The target, a transposase zinc-ribbon domain-containing protein from Flavobacteriales: MNLLHFIEQFPDEFSCKSHMKLARSKEGVICKKCQSKKHYWLKSKWMWQCSYCGFRTTLRSGTMMENSNLPIRTWYLAMAFMTFSKKGISAAELQRQLNHTRYTTIWSLMHRIRSGYATKNGTKS

The starting design, a 65-residue minibinder: PKISNKERGRRINALLDEAEALGKEYREETAGMSPEERKDLDKIYFPKFMPIFEAIPPVVFMLNQ

The predicted pose of the binder on its target:
């Protein structure tokens, strides 16, 4: 399967952030502080601000990505490779495809996506 | 909407299984074909994969329970 069309749709961090903003807006942003559903968008800061209490919500806030420093595009590429490649793509193969220097970072990323859990290296139960 | 980690994992794996099933069909349909021979099939199959992929990020973005 050819991933070039996917890469052309998501060529940079901006395109991925734009897609994520639209997806979160469609679901509706709920203020963590006051539970209001009314927000306005701070274009230059890439976040929502609650119309009632002023609390600011980022693209990552409340999601699996909240404590990740990886670019949003890295998450998108990982999901794309897992979708378009054979089931069971290895962390080593994904690391190679993303040209990422740390295997454990890629392994953790894949584990989070597959399990739905936030997991750290060495995390005890 | 909020989602448990277990339910999120279940939904993501179901989507990946759907993609794998589609991938198996594609590989069977294109077996033995050169890149040039399969161009028309690629135009049919790529649009079938994109909806599956596009369903994954919203599940990943759902708030933790």
């Amino acid at each position: 399967m050819n991933l070039l069309h996917f890469i052309e749709q998501f060529p940079d961090e901006f395109s991925c952030k734009s897609h994520m903003k639209l997806a979160r807006s469609k679901e509706g942003v709920i203020c963590k502080k006051c539970q209001s559903k009314k927000h306005y968008w701070l274009k230059s800061k890439w976040m929502w601000q609650c119309s009632y209490c002023g609390f600011r919500t980022t693209l990552r806030s409340g999601t699996m990505m909240e404590n990740s420093n990886l670019p949003i595009r890295t998450w998108y590429l990982a999901m794309a490779f897992m979708t378009f490649s054979k089931k069971g793509i290895s962390a080593a193969e994904l690391q190679r495809q993303l040209n990422h220097t740390r295997y454990t970072t890629i392994w953790s990323l894949m584990h989070r996506i597959r399990s739905g859990y936030a997991t750290k290296n060495g995390t005890k139960s | 909407p909020k989602i448990s980690n277990k339910e999120r994992g279940r939904r993501i794996n179901a989507l990946l299984d759907e993609a794998e099933a589609l991938g198996k069909e594609y590989r069977e349909e294109t077996a033995g074909m050169s890149p040039e021979e399969r161009k028309d099939l690629d135009k049919i199959y790529f649009p079938k994969f994109m909806p599956i992929f596009e369903a994954i990020p919203p599940v990943v973005f759902m708030l933790n329970q």

The site centered on a nonpolar, largely helical patch of the target that included Phe6, Met64, Trp75, Met79 and Phe84. The binder's second helix covered it, while its first helix ran past target residues 113–117 and on toward the Lys86–Lys87 loop. All structures and effects described here come from computer prediction, not measurement. Each variant was compared with the parent, the best design up to that point.

## P58R

P58R made predicted binding much weaker. Binder Pro58, in the second helix, had no steady target contact, and the arginine variant could not be placed reliably. Lost contacts at this position do not explain the result.

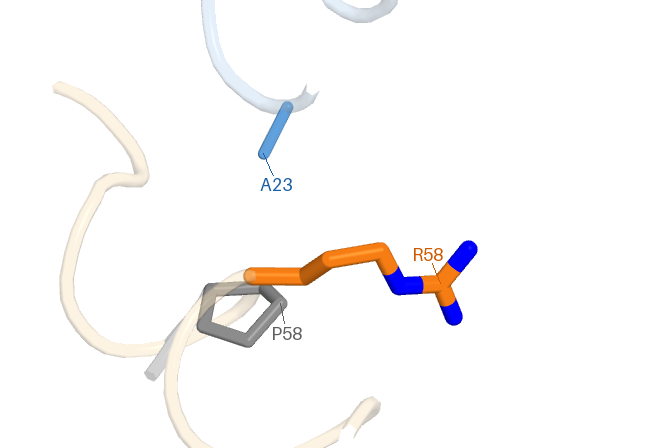
P58R near target Ala23, with the old side chain in gray, the new one in orange and the target in blue. The close-ups each come from a single predicted structure, whose polar contacts are dashed; a bond that most other predictions lack is treated as absent in the text.

## N5S

With N5S, predicted binding weakened sharply. Binder Asn5, early in the first helix, had rested against target Gly116 and Tyr117. Serine is shorter but also polar, and the uncertain complex left the cause unclear.

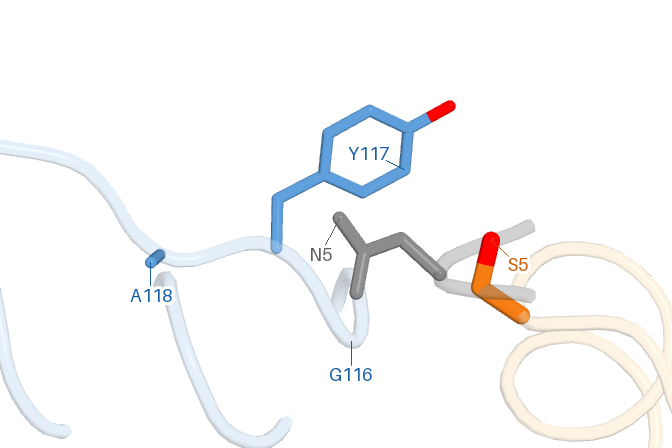
N5S overlaid on the parent's pose, with target Gly116, Tyr117 and Ala118.

## K24A

K24A left predicted binding about the same. Binder Lys24, in the first helix, had no lasting contact, and alanine only grazed target Lys86. Binder Tyr26 shifted from target Met1 to Lys86. The long, charged side chain at 24 appeared dispensable.

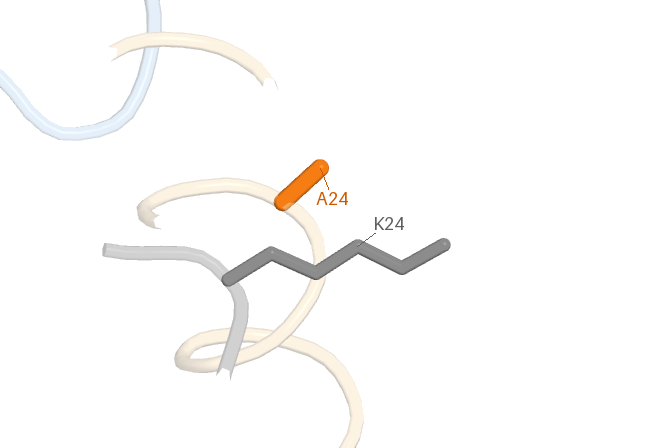
K24A, with no target residue close enough to be drawn.

## D17Q

For D17Q, predicted binding was far weaker. Binder Asp17 had formed a salt bridge from the first helix to target Lys87. Glutamine can hydrogen-bond but carries no charge, which may explain why no dependable binding mode emerged.

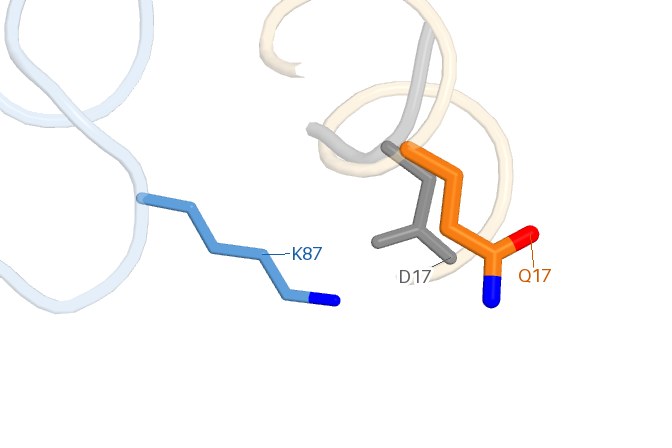
D17Q overlaid on the parent's pose, with target Lys87.

## D17R/E20Y

D17R/E20Y greatly weakened predicted binding, leaving the complex uncertain. Both binder acids had engaged target Lys87, Asp17 through its salt bridge and Glu20 through packing and a hydrogen bond to the backbone. Removing them and adding a positive charge plausibly disfavored this lysine-rich loop, though neither edit could be blamed individually.

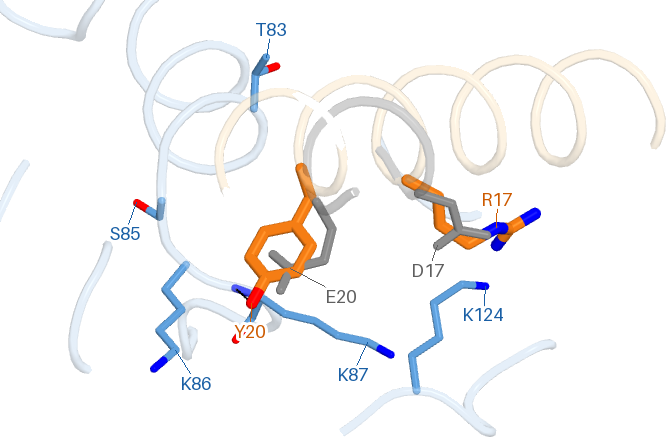
D17R/E20Y with target Thr83, Ser85, Lys86, Lys87 and Lys124.

## E20P

Predicted binding was much weaker with E20P, and no clear pose remained. Proline could not supply binder Glu20's hydrogen bond to target Lys87, and it tends to bend a helix. Either could account for the loss.

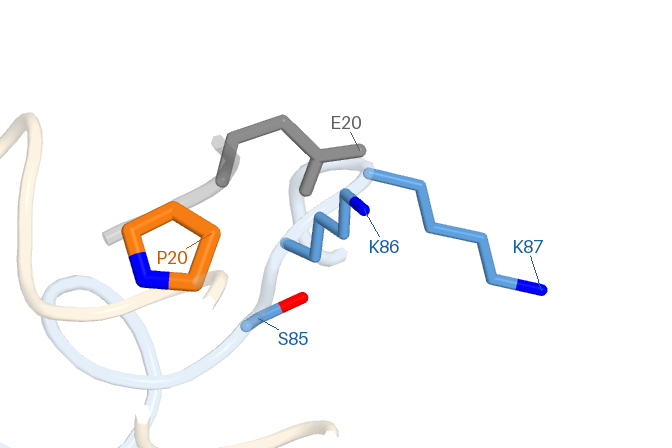
E20P with target Ser85, Lys86 and Lys87.

## F46R

F46R gave far weaker predicted binding. Binder Phe46, in the second helix, had nestled against target Met1, His5 and Phe84. Arginine put a charge where an aromatic ring had covered mostly nonpolar surface, a likely reason that the variant found no settled position.

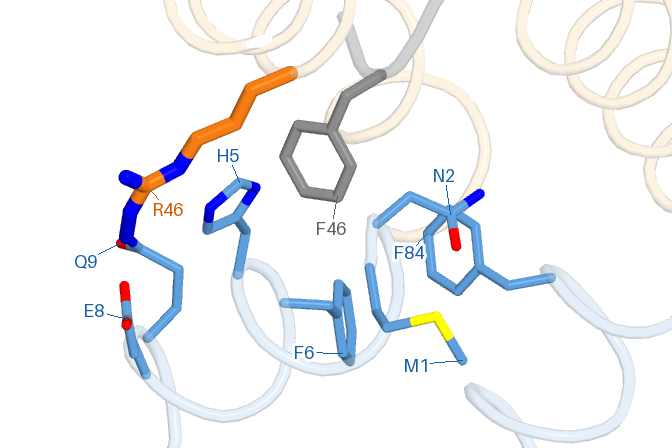
F46R with target Met1, His5, Phe6, Phe84 and their neighbors.

## L16E/D17A

The pair L16E/D17A weakened predicted binding severely, with no reliable pose. Binder Leu16 had lain against target Met82, a poor partner for a carboxylate, and alanine could not replace Asp17's salt bridge to target Lys87. Their separate effects were unresolved.

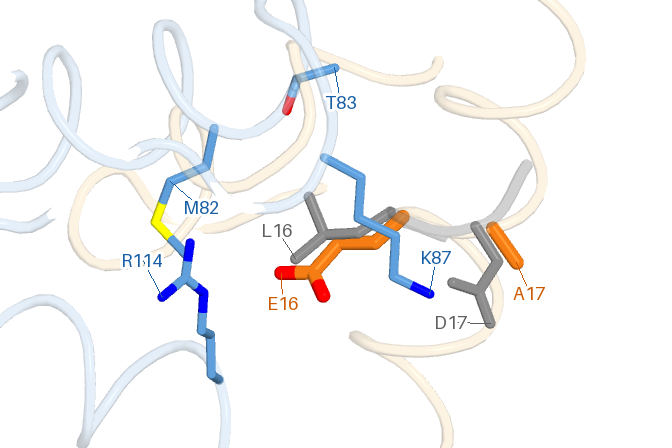
L16E/D17A overlaid on the parent's pose, with target Met82, Thr83, Lys87 and Arg114.

## E20N/F49K

With E20N/F49K, predicted binding became much weaker and the placement doubtful. Asparagine lacked the reach and charge that binder Glu20 had offered target Lys87. Lysine replaced the second-helix ring that had touched target Met1 and Phe84. Either mismatch may have been enough.

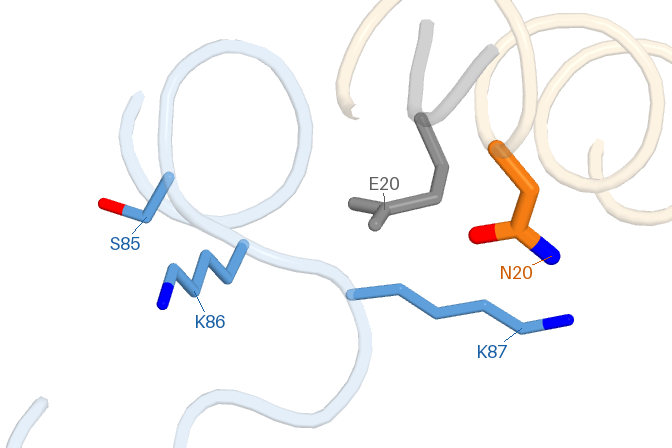
E20N overlaid on the parent's pose, with target Ser85, Lys86 and Lys87.

## I12R

I12R made predicted binding far weaker. Binder Ile12, in the first helix, had made a hydrophobic contact with target Ile113. A long, charged side chain probably fitted this spot poorly, although no trustworthy pose was available to show how.

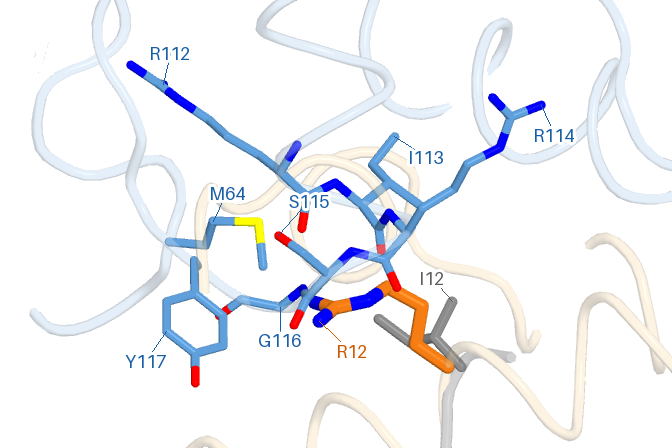
I12R overlaid on the parent's pose, with target Met64 and residues Arg112 through Tyr117.

## R27S

Predicted binding was weaker with R27S. Binder Arg27, late in the first helix, had leaned on target Lys86, whereas serine made no steady contact. It was probably too short to reach the loop.

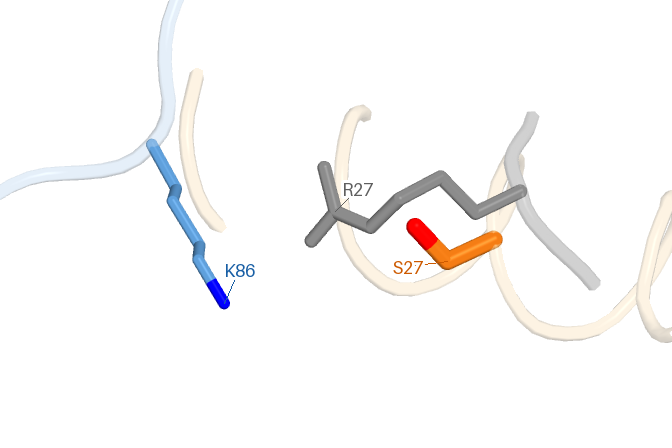
R27S with target Lys86.

## P1A

P1A made little difference to predicted binding. Alanine at the binder's N-terminus touched target Glu27 just as proline had, and binder Phe46 picked up a contact with target Asn2. The proline ring seemed unnecessary here.

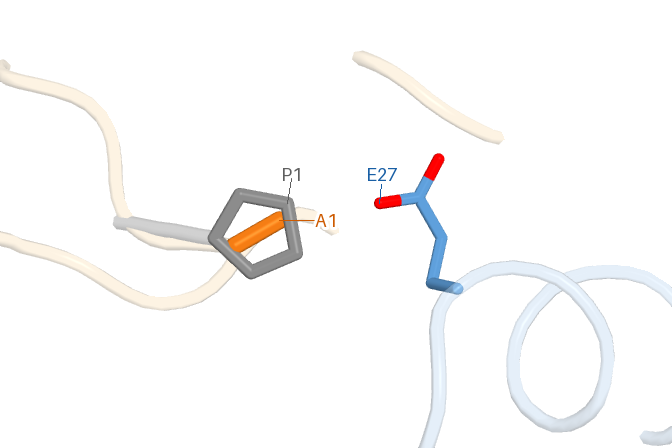
P1A with target Glu27.

## N5S/R27E

N5S/R27E strengthened predicted binding. Binder Ser5 hydrogen-bonded to the backbone of target Gly116 and kept the contact with Tyr117. Binder Glu27 only brushed target Ser85 and Lys87, but neighboring Tyr26 now lay against both. Binder Leu16 also reached target Arg114, while Phe49 lost target Met1 and Pro57 lost target Tyr76.

Since N5S alone had fared badly, R27E made the difference in the Ser5 background, perhaps by bringing a long, negative side chain toward the positive loop. Whether serine itself helped remained unknown. Both edits were carried into the new parent.

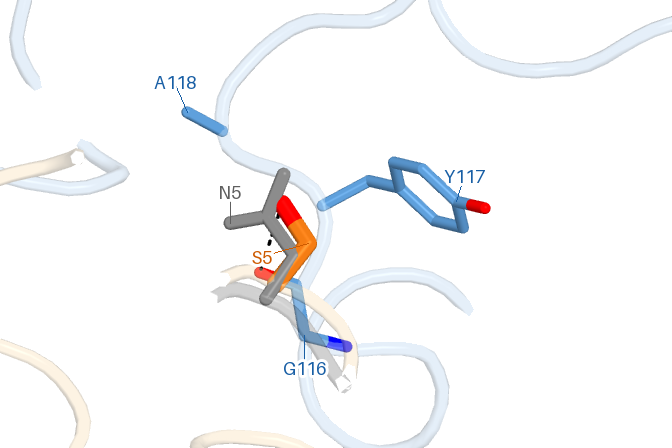
N5S with target Gly116, Tyr117 and Ala118.

## I12V/Y26H

For I12V/Y26H, predicted binding was much weaker, and the pose became unreliable. Valine shortened the binder side chain facing target Ile113, and histidine shrank the ring that had met target Ser85 and Lys87. Looser packing at either place could have been responsible.

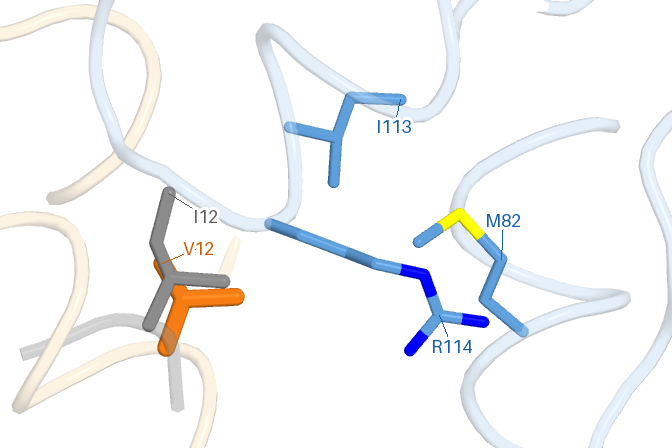
I12V with target Met82, Ile113 and Arg114.

## E54P/F61L

E54P/F61L weakened predicted binding markedly, leaving no well-defined complex. In the parent, binder Glu54 had hydrogen-bonded to target His19, and Phe61 had sat among target Met20, Ala23, Met65 and Tyr76. Proline removed the hydrogen-bonding group and may have distorted the second helix, while leucine offered less surface than phenylalanine. The two effects could not be separated.

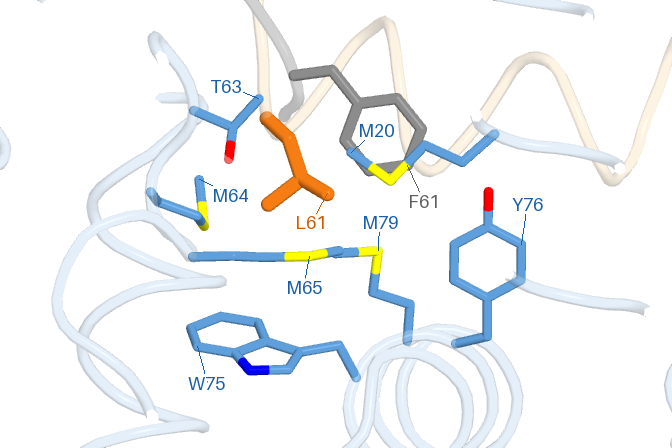
F61L with target Met20, Met64, Met65, Trp75, Tyr76 and their neighbors.

## P51A

With P51A, predicted binding grew stronger. Neither residue at binder position 51 touched the target consistently, but binder Met50 gained a contact with target Phe10, and Glu54 settled against target His19. Alanine restores the backbone NH that proline lacks, so a more regular second helix may have presented these neighbors better. The edit joined N5S/R27E in the parent.

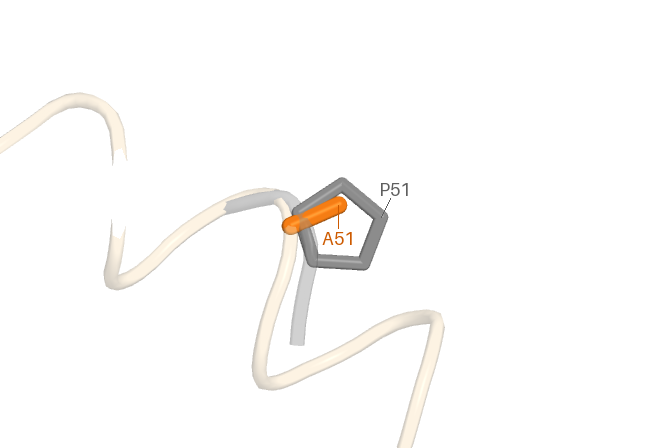
P51A, with no target residue close enough to be drawn.

## G9A/A19K

G9A/A19K left predicted binding far weaker. Binder Gly9 had only skimmed target residues 114–116, whereas alanine pressed against Ser115. Binder Lys19 kept alanine's contact with target Thr83 and added a hydrogen bond to the Ser85 backbone. Binder Glu27 formed a salt bridge with target Lys86, and Phe53 met target Phe10.

Against these gains, binder Leu16 lost target Arg114, and Tyr26 lost target Ser85 and Lys87. Added bulk at either edited position may have displaced the first helix. The parent was retained.

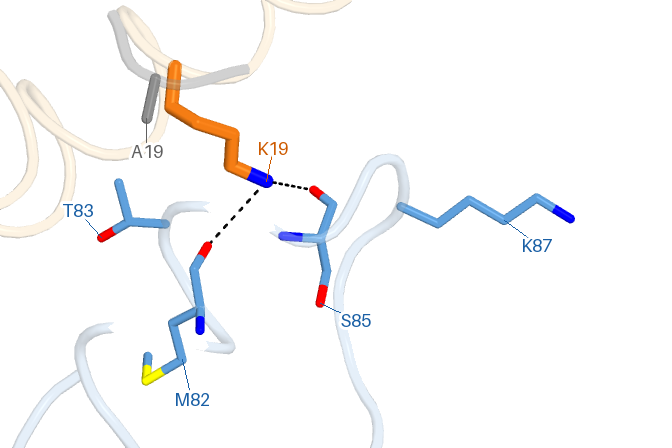
A19K with target Met82, Thr83, Ser85 and Lys87.

## What the predictions favored

The best design carried N5S/R27E/P51A, and its predicted binding was much stronger than that of the start: PKISSKERGRRINALLDEAEALGKEYEEETAGMSPEERKDLDKIYFPKFMAIFEAIPPVVFMLNQ

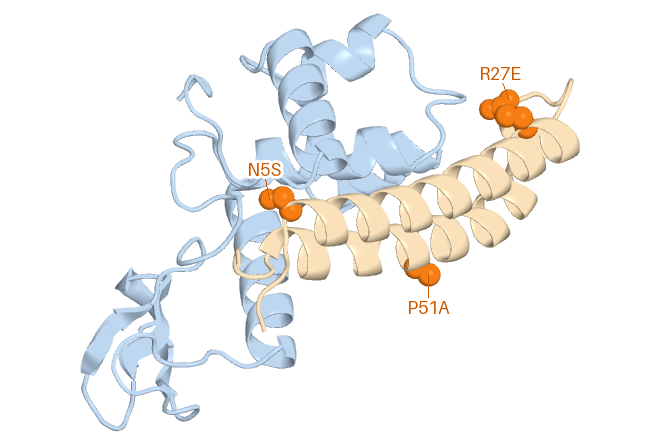
The whole final complex, with the target in pale blue, the binder in pale orange and the side chains that differ from the start as orange spheres.

In this confidently modelled complex, nonpolar side chains of the binder's second helix covered the central patch. Phe46, Phe49, Met50 and Phe53 gathered around target Phe84, while Phe53, Ile56, Pro57 and Val60 met target Met79, and Phe61 reached target Met20 and Tyr76. Along the first helix, Ile12 and Leu16 faced target Ile113 and Met82, and Arg8 and Asn13 hydrogen-bonded to the target backbone at Gly116 and Arg114.

At the target's lysine loop, the predictions favored an aromatic residue at binder position 26 and an acid at 27, which ended in a salt bridge with target Lys87. Binder Asp17 and Glu20 no longer made steady contacts there, although every earlier variant that replaced them had much weaker predicted binding.

Overall, the predictions favored large hydrophobic side chains on the patch, negative charge toward target Lys87, and alanine over proline at binder position 51. They disfavored arginine at binder positions 12, 46 and 58, proline at 20, and serine at 27. On the less certain evidence of paired edits, they also favored keeping binder positions 9 and 19 small, and avoiding charge at 16 and 49, proline at 54, and smaller side chains at 12, 26 and 61.